Substitutions in an antibody against a barstar domain protein

A tryptophan in a loop, beside helices rich in acidic residues, marks the site considered here on a barstar (barnase inhibitor) domain-containing protein from Streptomycetaceae. The binder is an antibody Fv. All structures and binding changes are computed, not measured in the lab.

Target: MTHSERDGELTVDLRGAAVGTLEDFWDAVAAPCALPGWFGRNLDAWADALNGGGVSAVVDGHTLVVHADRRGLFAGDRPEARALAAVFEEGRHRLVVHPEGG

Starting design: VH: QITLKESGPTLVKPTQTLTLTCTVSGFSLTGSNIHWIRQPPGKALEWLGVILMKGKTLYNAAFMSRLTITKDNSKNQVVLTMNNMDPVDTATYYCARFSTAYGKSVYWGQGTLVTVSS VL: DIQMTQSPSSLSASVGDRVTITCKASQDVFKSLAWYQQKPGKAPKLLIYDATNLETGVPDRFSGSGYGTDFTFTISSLQPEDIATYFCQQRFTKQSTFGQGTKLEIK

Numbering is sequential along each chain rather than by an antibody scheme. Binder residues are marked heavy or light, and unmarked residues are the target's. Each step modifies the working design, the best so far, and is compared with it.

The first step changes heavy leucine 52 to tryptophan, light aspartate 50 to arginine and light arginine 91 to lysine. The leucine grazes Glu90, the aspartate hydrogen-bonds to Asn42, and the original arginine forms a salt bridge with Asp44. The set is predicted to be very unfavorable for binding and is dropped. No reliable arrangement of the complex emerges, so contacts cannot explain the loss.

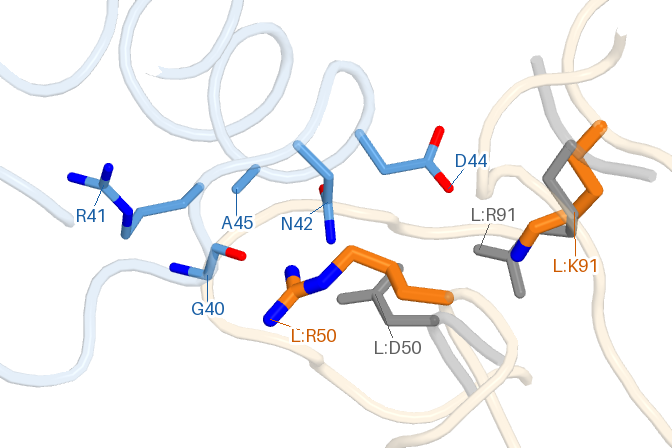
Light aspartate 50 to arginine and arginine 91 to lysine, overlaid on the earlier pose near Asn42 and Asp44, with old side chains gray, new ones orange and target residues blue. Here and below, any dashes link polar atoms that lie close in one sampled model; only those that persist from model to model count as bonds in the text.

Next, in CDR-H3, come heavy phenylalanine 98 to histidine and heavy alanine 101 to asparagine. The phenylalanine brushes Asp44, and the alanine rests on Ala45. Predicted binding improves, and both enter the working design. Heavy His98 makes no lasting contact, but heavy Asn101 lies against Trp38, Ala45 and Val55 and hydrogen-bonds to Asp48 and the backbones of Gly40 and Ala45. An amide both donates and accepts hydrogen bonds, which plausibly suits this spot, though the two substitutions are not tested apart.

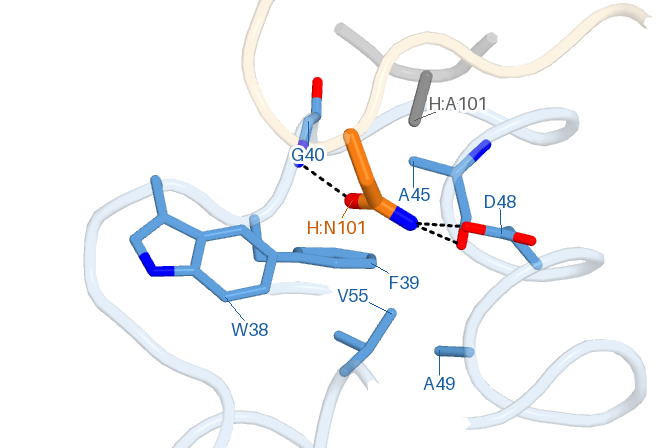
Heavy alanine 101 to asparagine, with Trp38, Gly40, Ala45 and Asp48.

Heavy glycine 31 to lysine alters a CDR-H1 residue whose backbone hydrogen-bonds to that of Gly52. This variant should bind less avidly than the working design and is set aside. The lysine leans on Gly52 without the hydrogen bond, and heavy Lys54 loses Gly91. In this setting, a side chain may disturb the close approach of the backbones.

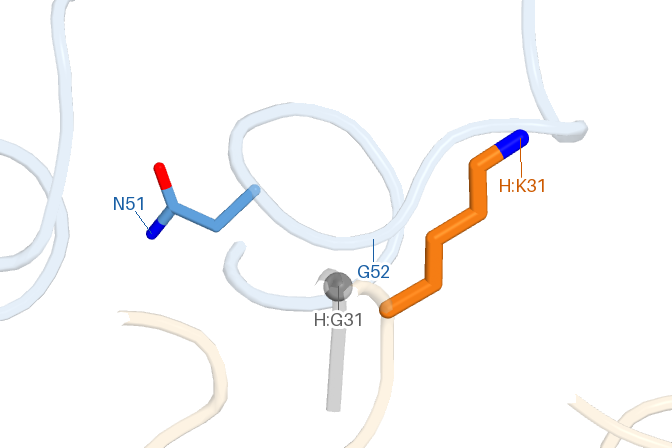
Heavy glycine 31 to lysine, beside Asn51 and Gly52.

The following step changes heavy arginine 97 to histidine and heavy asparagine 101 to tyrosine. The arginine forms a salt bridge with Asp48, and the asparagine bonds to Asp48, Gly40 and Ala45. With these substitutions, affinity is expected to fall sharply, so neither is kept. Heavy His97 has no stable partner, while heavy Tyr101 touches Trp38 and bonds to the Gly54 backbone. Heavy Ser99 also releases Asp48, although heavy Thr100 switches to it from Asn42. Dismantling the original network around Asp48 is a likely cost.

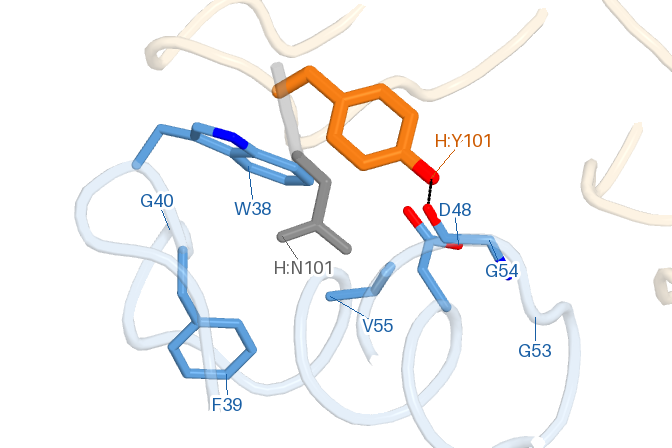
Heavy asparagine 101 to tyrosine, with Trp38, Asp48 and Gly54.

Heavy glycine 31 to glutamate returns to the backbone contact with Gly52. It is computed to be unfavorable and is discarded. The glutamate finds no steady contact, heavy Lys54 no longer lies against Glu90, and heavy Asn101 loses Val55. The missing backbone bond may again matter, perhaps along with added negative charge near an acidic surface.

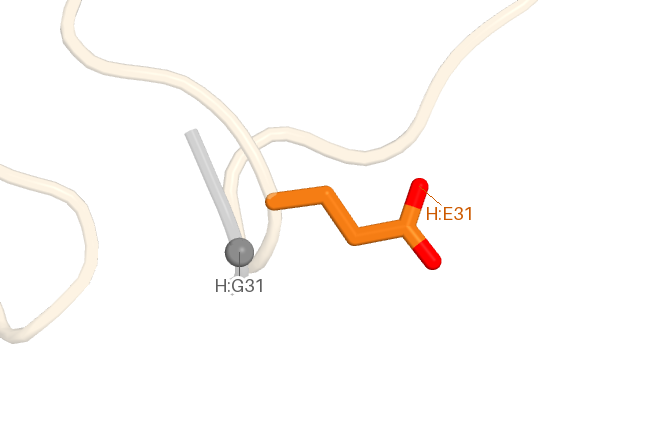
Heavy glycine 31 to glutamate, with the old binder overlaid on the new pose and no target residue close enough to draw.

Light lysine 94 to phenylalanine replaces a CDR-L3 residue that forms a salt bridge with Glu90. Relative to the working design, modelled binding improves, and the substitution is kept. The pose shifts, with the ring settling against Leu43, Asp44, Ala83 and Val87. Heavy Asn33 and heavy His35 gain hydrogen bonds to Asp44, and heavy Leu52 meets Ala86. Covering a largely nonpolar helical patch, together with these new contacts, seems to outweigh the losses, which also include light Lys31's salt bridge to Glu23.

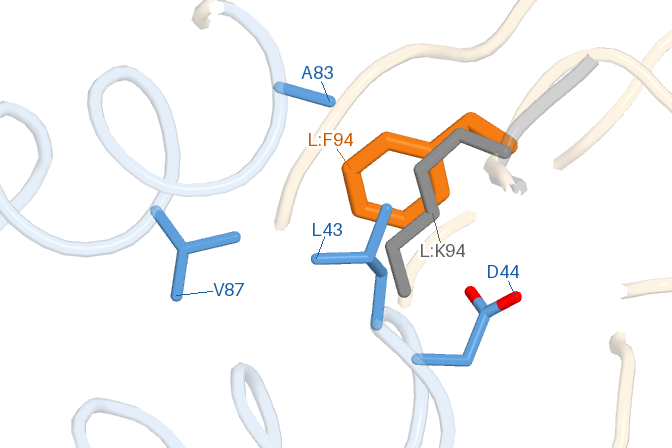
Light lysine 94 to phenylalanine near Leu43, Asp44, Ala83 and Val87, with the old binder overlaid on the new pose.

Light threonine 93 to glycine concerns the neighboring residue, which rests on Glu80. The variant is expected to bind far less avidly, so the threonine stays. The glycine only skims Leu43 and Asp44. One lost contact hardly explains so large an effect; glycine's flexibility may also loosen the loop that presents light Phe94.

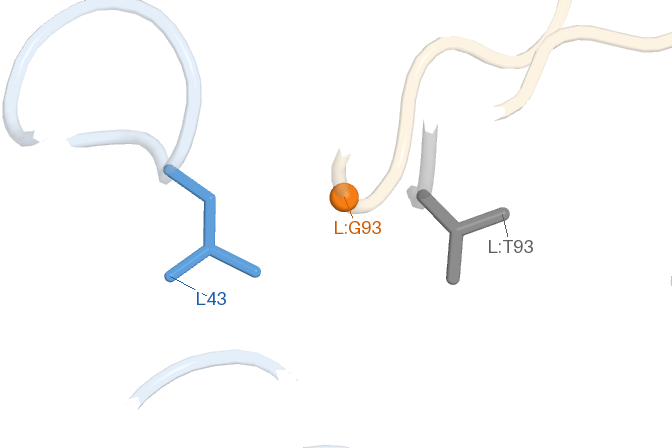
Light threonine 93 to glycine near Leu43, with the old binder overlaid on the new pose.

Another step combines heavy threonine 100 to arginine, light threonine 93 to aspartate and light phenylalanine 94 to tyrosine. The old residues respectively graze Ala45, touch Glu80 and cover the patch around Leu43 and Val87. Predicted affinity drops steeply, and the set is rejected. The complex cannot be placed with confidence, so a charge clash with Glu80 or a hydroxyl buried in the nonpolar patch remains conjecture.

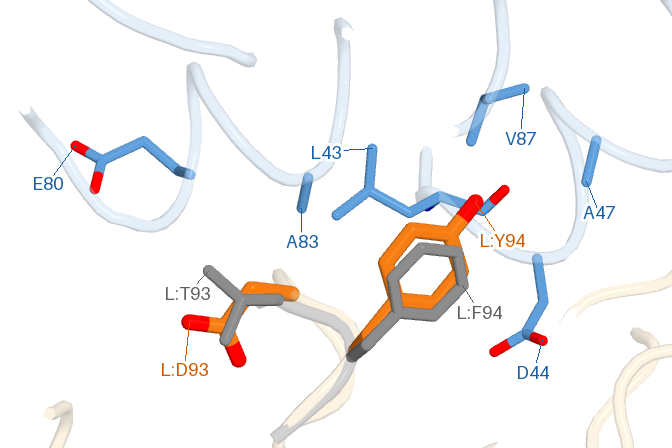
Light phenylalanine 94 to tyrosine and threonine 93 to aspartate, overlaid on the earlier pose near Leu43, Glu80 and Val87.

Heavy leucine 52 to histidine, heavy asparagine 101 to tryptophan and light phenylalanine 30 to serine come next. The leucine contacts Ala86 and Glu90, the asparagine holds its network beside Trp38, and the phenylalanine lies on Thr21 and Glu23. The combination is modelled as strongly unfavorable and is not kept. There is no trustworthy pose to inspect, but both steps that put a large aromatic at heavy 101 fare badly, hinting that the spot suits a compact residue.

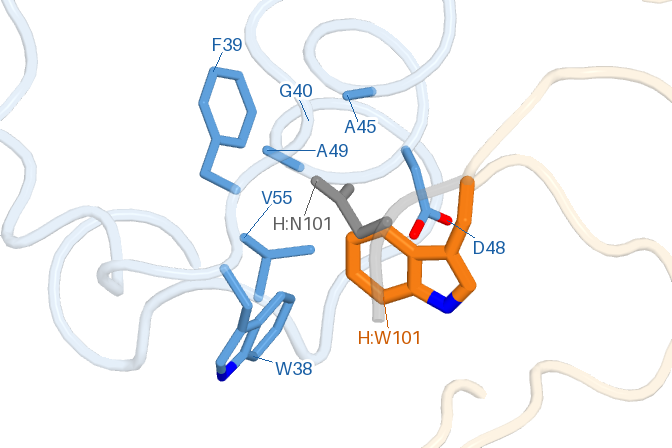
Heavy asparagine 101 to tryptophan, with Trp38, Ala45, Asp48 and Val55.

The heavy chain then takes asparagine 33 to histidine, histidine 35 to tyrosine and lysine 56 to tyrosine. The first two originally hydrogen-bond to Asp44, while the lysine touches Ala86 and Glu90 and forms a salt bridge with Glu89. Computed binding deteriorates, and the working design stands. Both bonds to Asp44 survive, but the salt bridge becomes a hydrogen bond, and CDR-H2 neighbors lose contacts with Gly52, Ala86 and Glu90. The bulkier residues may nudge that loop out of place.

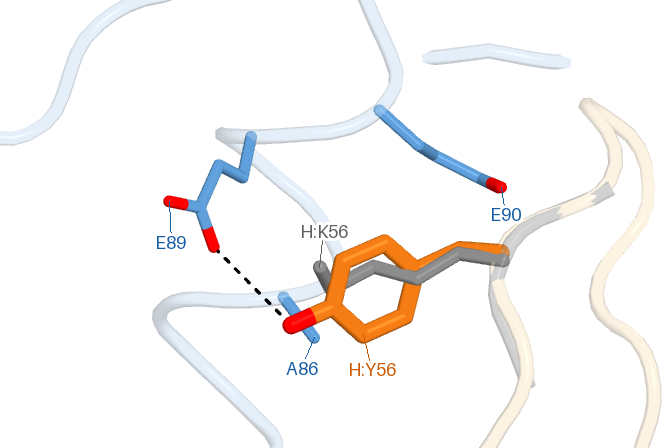
Heavy lysine 56 to tyrosine, with Ala86, Glu89 and Glu90.

Light phenylalanine 92 to tyrosine adds a hydroxyl to a ring in faint contact with Leu22 and Leu43. This binder is predicted to bind more avidly and becomes the working design. The tyrosine hydrogen-bonds to the Leu22 backbone and sits against Leu22 and Glu80, while heavy Leu52 reaches Val87 and heavy Lys56 settles against Glu89. The hydroxyl probably anchors a previously loose ring.

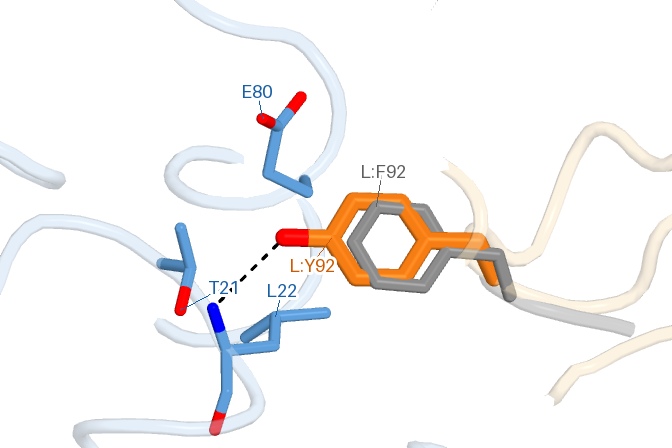
Light phenylalanine 92 to tyrosine, with Thr21, Leu22 and Glu80.

In CDR-H2, heavy methionine 53 to tyrosine is paired with heavy lysine 54 to arginine. The methionine lies across Ala47, Asp48, Asn51 and Gly52, and both residues bond through their backbones to Glu90. With this pair, affinity is expected to decrease, so both are dropped. Those contacts persist, and the tyrosine adds a hydrogen bond to Asp48, though heavy Leu52 loses Val87. The contacts offer no clear explanation.

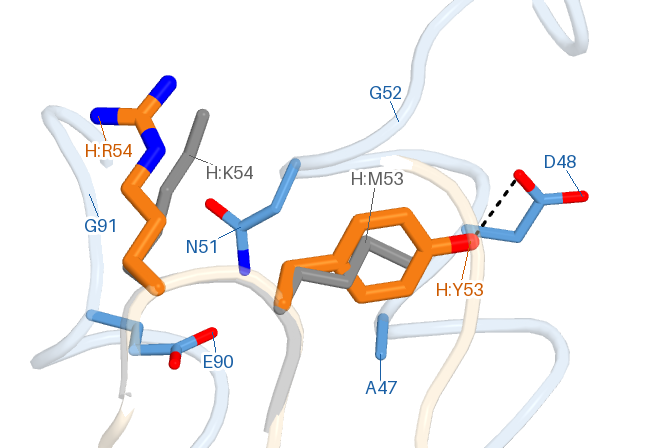
Heavy methionine 53 to tyrosine and lysine 54 to arginine, with Asp48, Asn51 and Glu90.

The next step makes heavy glycine 31 to lysine, light serine 32 to asparagine and light arginine 91 to tyrosine. By now the glycine only grazes Asp48, the serine brushes Glu23, and the arginine has no stable partner. The set is predicted to be favorable, and all three are carried forward. Heavy Lys31 bonds to the Gly52 backbone and light Asn32 to the Arg41 backbone, while light Tyr91 just reaches Asn42. The same lysine was unfavorable earlier. Perhaps it costs less now that the glycine has no backbone bond to lose, or perhaps its companions compensate.

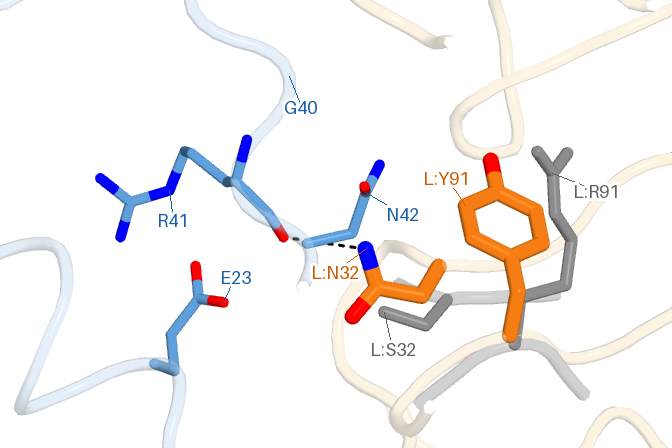
Light serine 32 to asparagine and arginine 91 to tyrosine, with Glu23, Arg41 and Asn42.

Heavy leucine 58 to aspartate replaces a CDR-H2 residue resting on Ala83. Predicted binding is essentially unchanged, and the working design keeps its leucine. The aspartate scarcely reaches Ala83, suggesting that this contact contributes little.

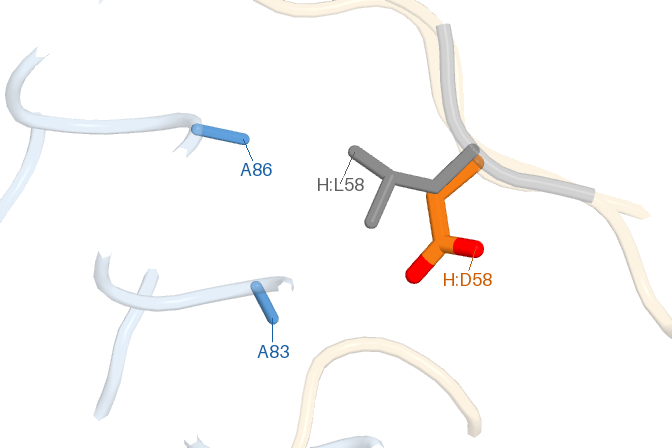
Heavy leucine 58 to aspartate, with Ala83 and Ala86.

Heavy serine 99 to glycine is tried with light phenylalanine 30 to tyrosine and light tyrosine 92 to valine. The serine bonds to Asp48, the phenylalanine touches Thr21 and Glu23, and the original tyrosine holds Leu22 and Glu80. The variant is expected to bind less avidly and is set aside. The hydrogen bonds from these positions to Asp48 and Leu22 disappear, and light Tyr30 retains only Glu23. Any of these losses could contribute.

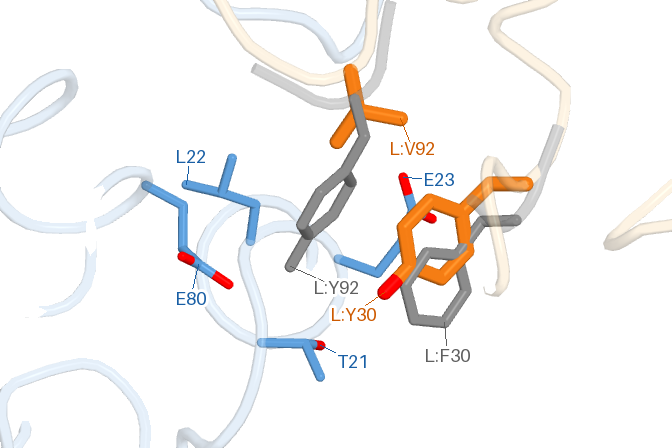
Light tyrosine 92 to valine and phenylalanine 30 to tyrosine, with Thr21, Leu22, Glu23 and Glu80.

The best design overall carries heavy Lys31, His98 and Asn101 with light Asn32, Tyr91, Tyr92 and Phe94. It is predicted to bind far better than the start, and its interface is modelled with confidence.

Final design: VH: QITLKESGPTLVKPTQTLTLTCTVSGFSLTKSNIHWIRQPPGKALEWLGVILMKGKTLYNAAFMSRLTITKDNSKNQVVLTMNNMDPVDTATYYCARHSTNYGKSVYWGQGTLVTVSS VL: DIQMTQSPSSLSASVGDRVTITCKASQDVFKNLAWYQQKPGKAPKLLIYDATNLETGVPDRFSGSGYGTDFTFTISSLQPEDIATYFCQQYYTFQSTFGQGTKLEIK

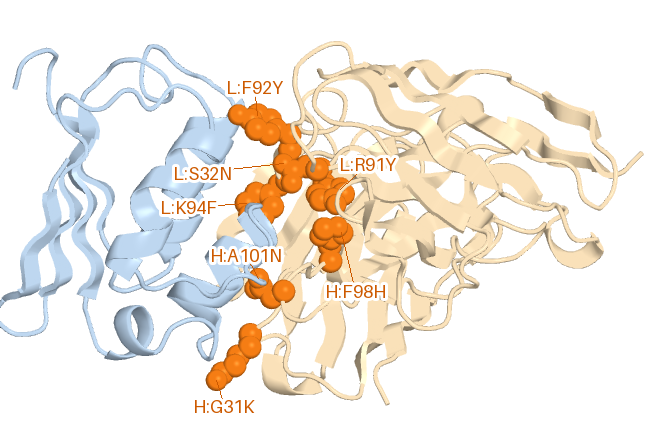
The final complex, with the target pale blue, the binder pale orange and side chains that differ from the start as orange spheres.

Against this target, the predictions favor a nonpolar ring at light 94 over Leu43, Ala83 and Val87, threonine at light 93, and a tyrosine at light 92 that reaches the Leu22 backbone. The favored designs meet the central aspartates with modestly sized polar residues: heavy Asn33 and His35 at Asp44, and heavy Ser99 and Asn101 at Asp48. They also keep CDR-H2's backbone against Glu90, with heavy Met53 on the Ala47 to Gly52 helix and heavy Lys56 paired with Glu89. These heavy-chain preferences come from grouped substitutions and are less certain, while heavy 58 appears tolerant.

The predictions disfavor glycine at light 93, glutamate at heavy 31, and combinations that put large aromatics at heavy 101 or enlarge residues in CDR-H2. Although the site is acidic, they give little reason simply to add positive charge, favoring instead a covered nonpolar patch and well-placed hydrogen bonds, often to the target's backbone.